# Varying a nanobody against 7-cyano-7-deazaguanine reductase

The target is 7-cyano-7-deazaguanine reductase from Vulcanisaeta.

Target sequence: MIKSIVAKPVDRVELETGFTAICPIDGSVDNYSLRIMYRPRCSSDECTYVELSSLREFLDSFRNKAVYHEDVLNEIMNEIIEAANPSELTIILISEYKGIKYVIERKLNMPDY

Starting nanobody, numbered sequentially along the chain: EVQLVESGGGVVQPGRSLRLSCAASGFTISDSWMHWVRQAPGKGLEWIGNILRRGNTQYNPSLKSLVTISRDDSTNTLYLQMNSLRAEDTAIYYCARYDVNSDAGDSDFYPYSWGKGTLVTVSS

The predicted pose of the binder on its target:
Amino acid sequence: MIKSIVAKPVDRVELETGFTAICPIDGSVDNYSLRIMYRPRCSSDECTYVELSSLREFLDSFRNKAVYHEDVLNEIMNEIIEAANPSELTIILISEYKGIKYVIERKLNMPDY
Amino acid sequence: EVQLVESGGGVVQPGRSLRLSCAASGFTISDSWMHWVRQAPGKGLEWIGNILRRGNTQYNPSLKSLVTISRDDSTNTLYLQMNSLRAEDTAIYYCARYDVNSDAGDSDFYPYSWGKGTLVTVSS
Repeated sequence: MIKSIVAKPVDRVELETGFTAICPIDGSVDNYSLRIMYRPRCSSDECTYVELSSLREFLDSFRNKAVYHEDVLNEIMNEIIEAANPSELTIILISEYKGIKYVIERKLNMPDY
Repeated sequence: EVQLVESGGGVVQPGRSLRLSCAASGFTISDSWMHWVRQAPGKGLEWIGNILRRGNTQYNPSLKSLVTISRDDSTNTLYLQMNSLRAEDTAIYYCARYDVNSDAGDSDFYPYSWGKGTLVTVSS
């Protein structure tokens, strides 16, 4: 489960990382590149952010899971929303399957101030 | 069919408290990200706060000490408790369902469902 921290304001957060999962079609390893960009929600002089250690643990939990590209993107997005409730969120997932580069993106604009 | 029906609005005196209800049907309220939003006369929409699927809440900082969002999963109902009401709290209050699915994306048809609103008038 992705956790959150409270810290001083920044305008935007970008996270770049990678993880692996199992292709449900043929059991091969899928290598994912992941970019997460969000605008934190803030109260007074403090904002809520994704806690990086728990994000790492969550992404590593996919290592032996058979998941489709679209499903893993949405699972990541849902967990980030539950953890940080960002006002803006963009997630880009990049992988390759049998020579086909697969780039998928979700954008989310939650109601804000 | 998804429906959201707000109730509990009316005319109240400044300093009083009021609890609004949002009866949800066609979906399970705890499976969605639920929001309260208001619109004062001649103004744009103002976000009040939300309650996430796991029950965590977040509030507009300017309203945080005055409002509480809760839900009752057994009755599929969302609540907004407002305290120490002021004339500036006069508005139409809406509940809204925002629920992202695998088909949702950066498109023109963002998946929001809105209630019809309930009018709160704070008048001395």

All structures and binding effects here are computed by a model rather than measured.

## CDR3 and the target's C-terminal stretch

What does Y110T in the binder's CDR3 do? Predicted binding is essentially unchanged, so the start remains the working design. Binder Tyr110 lies against target Leu108 and Asn109 and hydrogen-bonds to the Asn109 backbone. The shorter threonine makes no lasting contact, which suggests that those interactions contribute little.

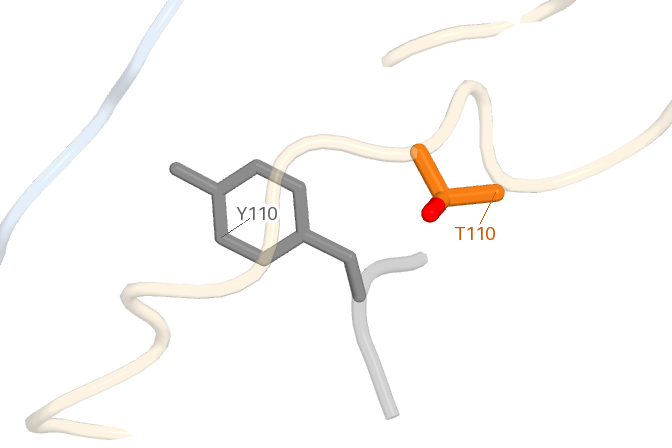
Y110T, with the old side chain gray and the new one orange; target residues, blue in close-ups, are too distant to appear here. The close-ups each come from a single predicted structure, whose polar contacts are dashed; the text counts only contacts that most of the models share.

How does H35V in CDR1 fare? It is predicted to be very harmful and is dropped. Binder His35 rests against target Met110 and Pro111, whereas the valine variant cannot be placed reliably. A small, branched side chain may fail to fill the space the ring occupies.

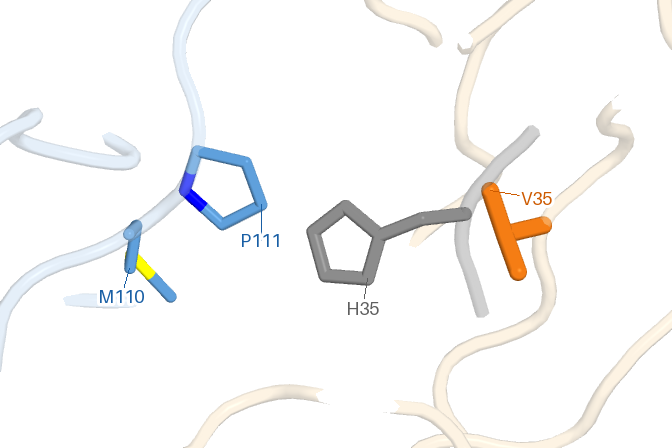
H35V beside target Met110 and Pro111.

## The helix and the nearby strand

What if W33T in CDR1 is paired with R54Y in CDR2? Predicted binding is sharply reduced, and neither change is kept. Binder Trp33 covers Asn78 and Ile81 on the target helix and hydrogen-bonds to Glu82. Binder Arg54 touches target Met1 and Glu82 and forms a salt bridge with Glu79. The variant has no dependable pose, and losing either the broad ring or the positive charge beside this acidic helix could be responsible.

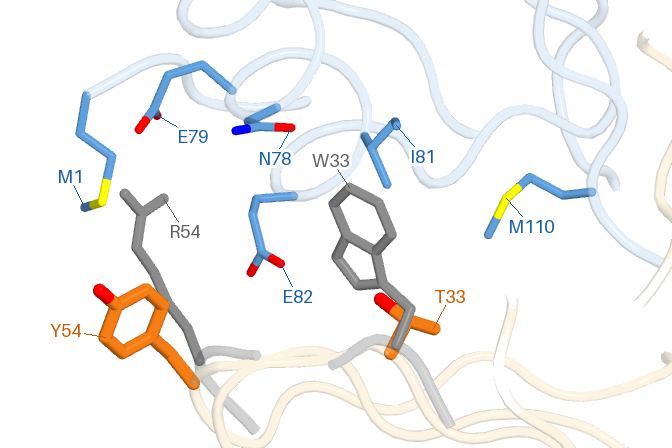
W33T and R54Y overlaid on the earlier pose, with target Met1, Asn78, Glu79, Ile81, Glu82 and Met110.

And P111R in CDR3? This change is predicted to strengthen binding and joins the working design. The binder's proline has no stable contact, while arginine hydrogen-bonds to the backbone of target Lys107. It also brings a positive charge near target Arg106, but the new bond, or perhaps a freer loop, apparently outweighs any repulsion.

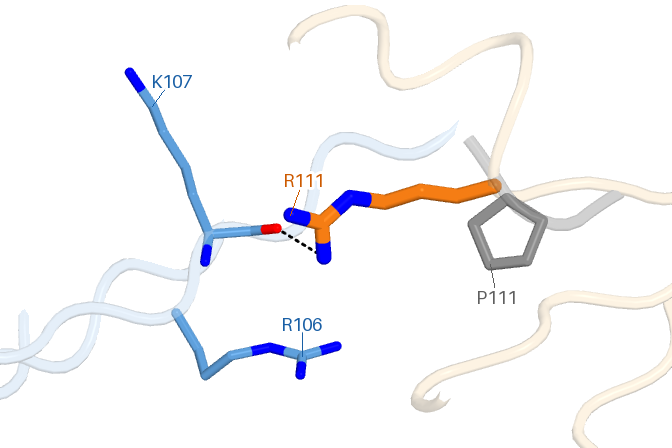
P111R with target Arg106 and Lys107.

## Side chains facing the tail and helix

Does Y112F in CDR3 matter? It is predicted to be neutral, so tyrosine stays. Binder Tyr112 only grazes Asn109, Met110 and Pro111 in the target's tail, and phenylalanine settles against that proline. Meanwhile, contact with target Met110 passes from binder His35 to Tyr98. The hydroxyl seems dispensable.

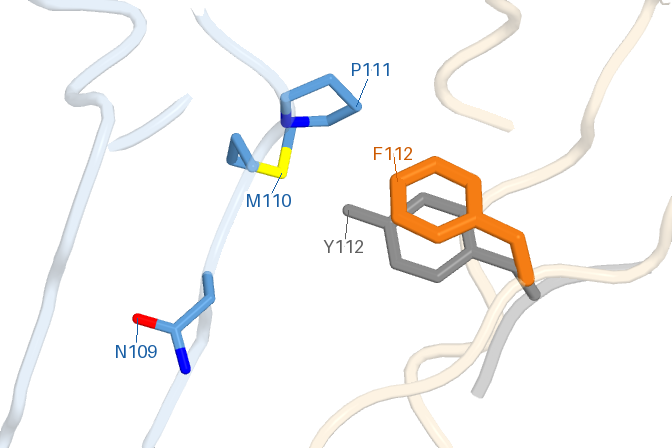
Y112F near target Asn109, Met110 and Pro111.

What happens with L52H in CDR2? The change is computed to be strongly unfavorable and is discarded. Binder Leu52 nestles against target Ile81, Glu82 and Asn85 at the end of the helix. With histidine the model finds no convincing arrangement, possibly because a flat, polar ring fits poorly where leucine offers a nonpolar surface.

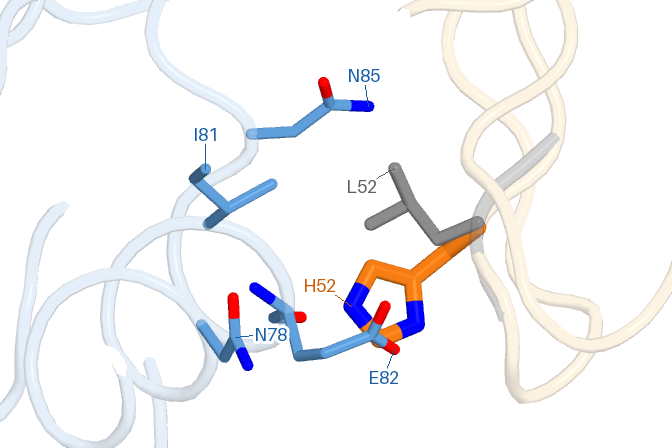
L52H overlaid on the earlier pose, with target Asn78, Ile81, Glu82 and Asn85.

What about W33A alone in CDR1? It is predicted to weaken binding, so tryptophan remains. Alanine gives up the contacts with target Asn78 and Ile81 and the hydrogen bond to Glu82. Binder Arg54 gains a salt bridge to that glutamate, but this appears insufficient to replace the indole ring.

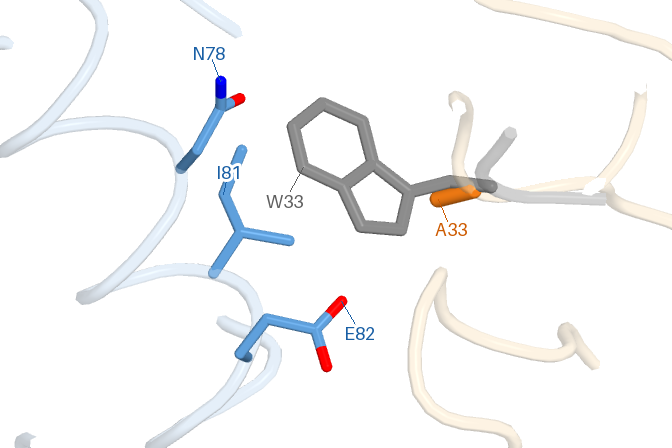
W33A opposite target Asn78, Ile81 and Glu82.

## Around target Leu108 to Pro111

How do Y98H and D108A behave together in CDR3? The pair is predicted to be highly deleterious and is set aside. In the working design, binder Tyr98 meets target Leu108, and binder Asp108 meets target Asn109. Histidine may cover the leucine less well, but the variant's pose is uncertain and the two effects cannot be separated.

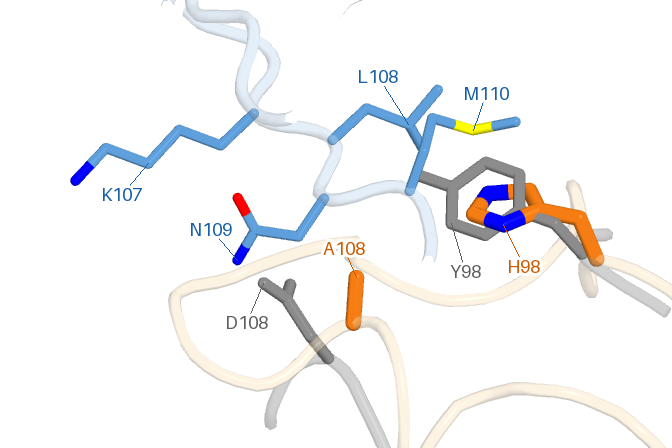
Y98H and D108A with target Lys107, Leu108, Asn109 and Met110.

What comes of combining N56H in CDR2 with Y112R in CDR3? Predicted binding is greatly reduced, and the working design stands. Binder Asn56 only brushes target Glu82, and binder Tyr112 skims the tail, yet the variant cannot be positioned with confidence. Such light contacts do not explain so large a loss.

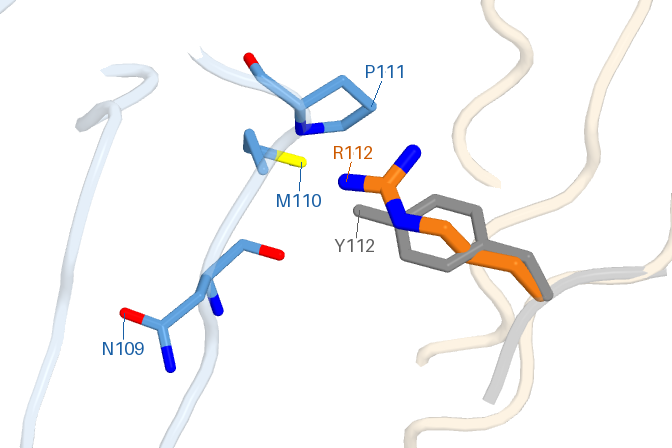
Y112R overlaid on the earlier pose, near target Asn109, Met110 and Pro111.

What about D108P with Y112L, both in CDR3? Predicted binding is improved, and both are carried forward. Where the aspartate meets only target Asn109, binder Pro108 also reaches Met110 and Pro111, and binder Leu112 leans on that same target proline.

The pose shifts too. Binder Trp33 gains target Met110, binder His35 trades Met110 for Pro111, and binder Tyr98 hydrogen-bonds to the target's Asn109 backbone. Nonpolar side chains plausibly suit this methionine and proline patch, though neither change can claim the credit alone.

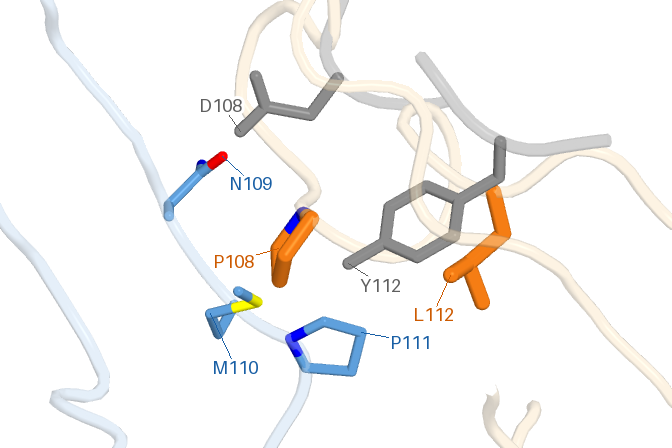
D108P and Y112L with target Asn109, Met110 and Pro111.

## The aromatic rings and their neighbors

What is the effect of W33Q in CDR1 plus Y98F in CDR3? Together they are predicted to weaken binding severely, and neither is adopted. Binder Trp33 now spans the target's helix and Met110, while binder Tyr98 lines target residues Leu108 through Pro111. No reliable pose emerges for the variant. Glutamine lacks the broad ring and phenylalanine lacks a hydrogen-bonding hydroxyl, so either could contribute.

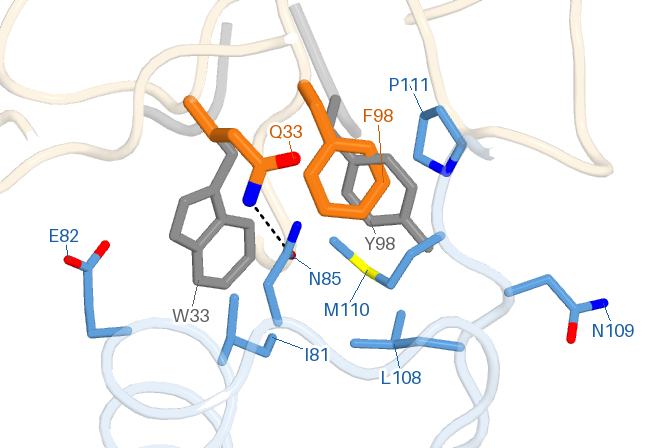
W33Q and Y98F with target Ile81, Glu82, Asn85 and Leu108 through Pro111.

And W33N in CDR1 alongside F109H in CDR3? This variant is computed to be very unfavorable and is left behind. Its placement is unresolved, but both changes put polar groups where hydrophobic rings meet the target: binder Trp33 at Ile81 and Met110, and binder Phe109 at Pro111. Lost nonpolar contact is a plausible cause.

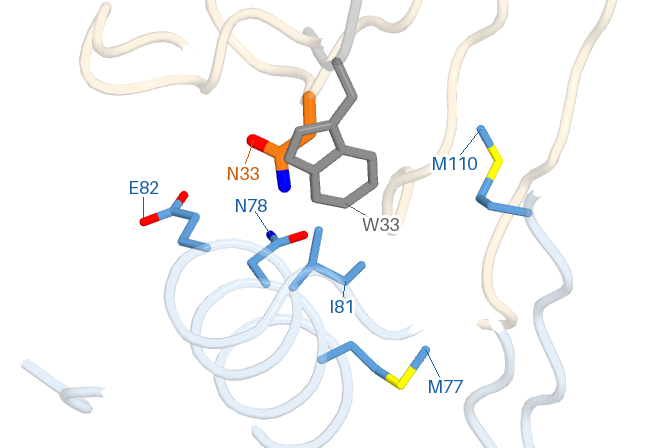
W33N with target Met77, Asn78, Ile81, Glu82 and Met110.

Does P108A in CDR3 make a difference? It is predicted to be harmless, with no clear gain, so proline stays. Alanine touches the same target Asn109, Met110 and Pro111, although binder Tyr98 loses target Leu108. The proline ring therefore seems unnecessary. This also points to Y98H as the likelier problem in the earlier pair with D108A, though the surrounding design differs.

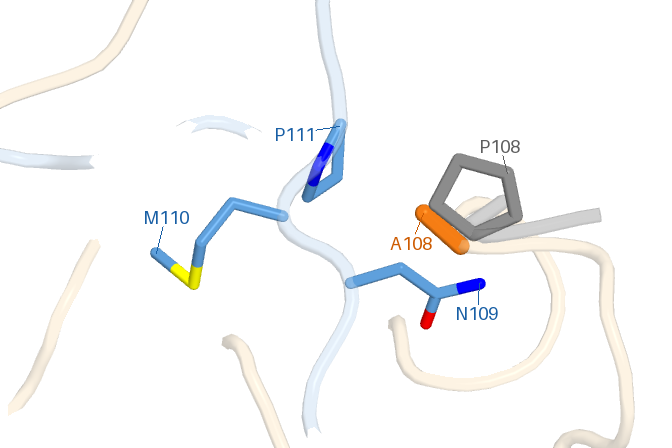
P108A beside target Asn109, Met110 and Pro111.

How do the CDR3 changes Y98W and F109Y turn out? They are predicted to be very harmful and are not retained. Binder Trp98 keeps the tyrosine's neighbors but lacks its hydrogen bond to target Asn109, and binder Tyr109 loses the phenylalanine's contact with target Pro111. Binder Trp33 and Pro108 also part from target Met110, and binder Asn60 from target Tyr113. The added bulk may unsettle the fit along the tail.

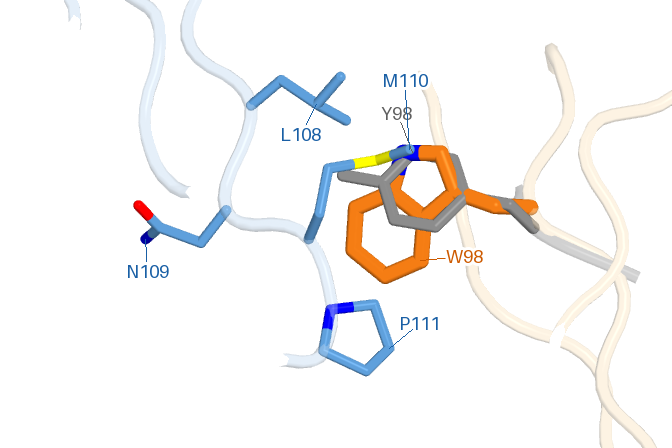
Y98W with target Leu108, Asn109, Met110 and Pro111.

## The helix and the CDR2 edge

What follows from W33Y in CDR1 with R54S in CDR2? Predicted binding is much reduced, so both are dropped. Binder Tyr33 still touches target Ile81 and Met110, and hydrogen-bonds to Asn78 instead of Glu82. Binder Ser54 hydrogen-bonds to target Glu82 but loses the Glu79 salt bridge and the Met1 contact. Nearby, binder Arg53 loses packing against Glu82, while binder Gln58 gains a hydrogen bond to target Asn85. The new bonds apparently cannot replace the lost charge and surface.

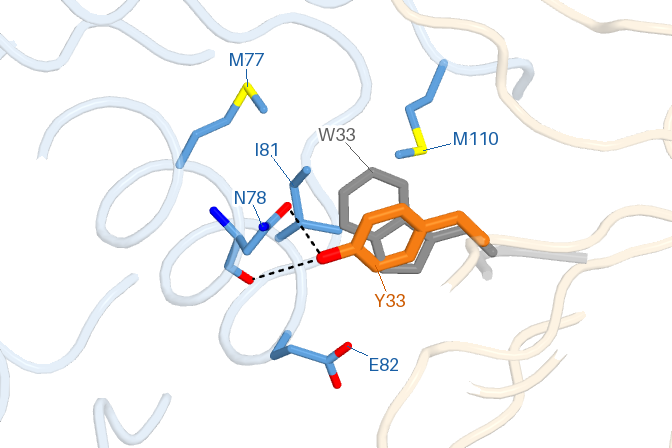
W33Y with target Met77, Asn78, Ile81, Glu82 and Met110.

What do Q58A in CDR2 and D103P in CDR3 do together? The pair is predicted to be beneficial and enters the working design. Binder Gln58 lies against target Arg41, whereas alanine only brushes Arg41 and Asn85. Binder position 103 has no consistent contact before or after, and binder Arg111 is once more near target Arg106. These contacts do not explain the gain, although proline might stiffen the loop usefully.

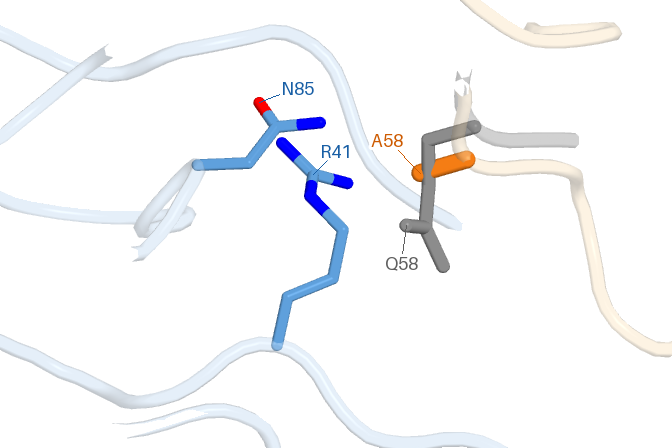
Q58A near target Arg41 and Asn85.

## The whole interface

The best design carries Q58A, D103P, D108P, P111R and Y112L. Its predicted binding is greatly improved over the start, and its interface is modelled with confidence.

Final sequence: EVQLVESGGGVVQPGRSLRLSCAASGFTISDSWMHWVRQAPGKGLEWIGNILRRGNTAYNPSLKSLVTISRDDSTNTLYLQMNSLRAEDTAIYYCARYDVNSPAGDSPFYRLSWGKGTLVTVSS

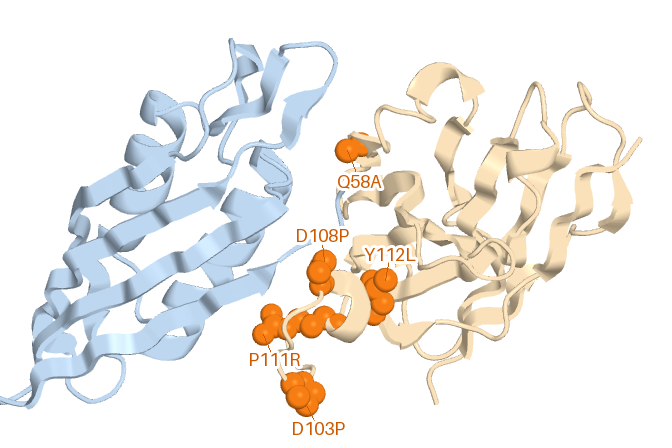
The final complex, with the target pale blue, the binder pale orange and side chains that differ from the start as orange spheres.

The predictions favor a binder that holds both the target's helix and its C-terminal stretch. At the helix, that means a broad, hydrogen-bonding ring at binder Trp33 and a nonpolar side chain at Leu52. A positive Arg54 opposite target Glu79 probably helps, although it is only ever changed in pairs.

Along the C-terminal stretch, they favor binder His35, an Arg111 that reaches the target's backbone and, on paired evidence, Tyr98 and Phe109. Proline or alanine suits binder position 108, and leucine or an uncharged aromatic suits 112, while position 110 can do without its ring. Ala58 and Pro103 are favored together despite little direct contact.

They argue against smaller or more polar replacements for binder Trp33, valine at 35 and histidine at 52. Replacing Tyr98 or Phe109, or putting arginine at 112, also deserves caution, since every pair containing such a change is predicted to bind far more weakly.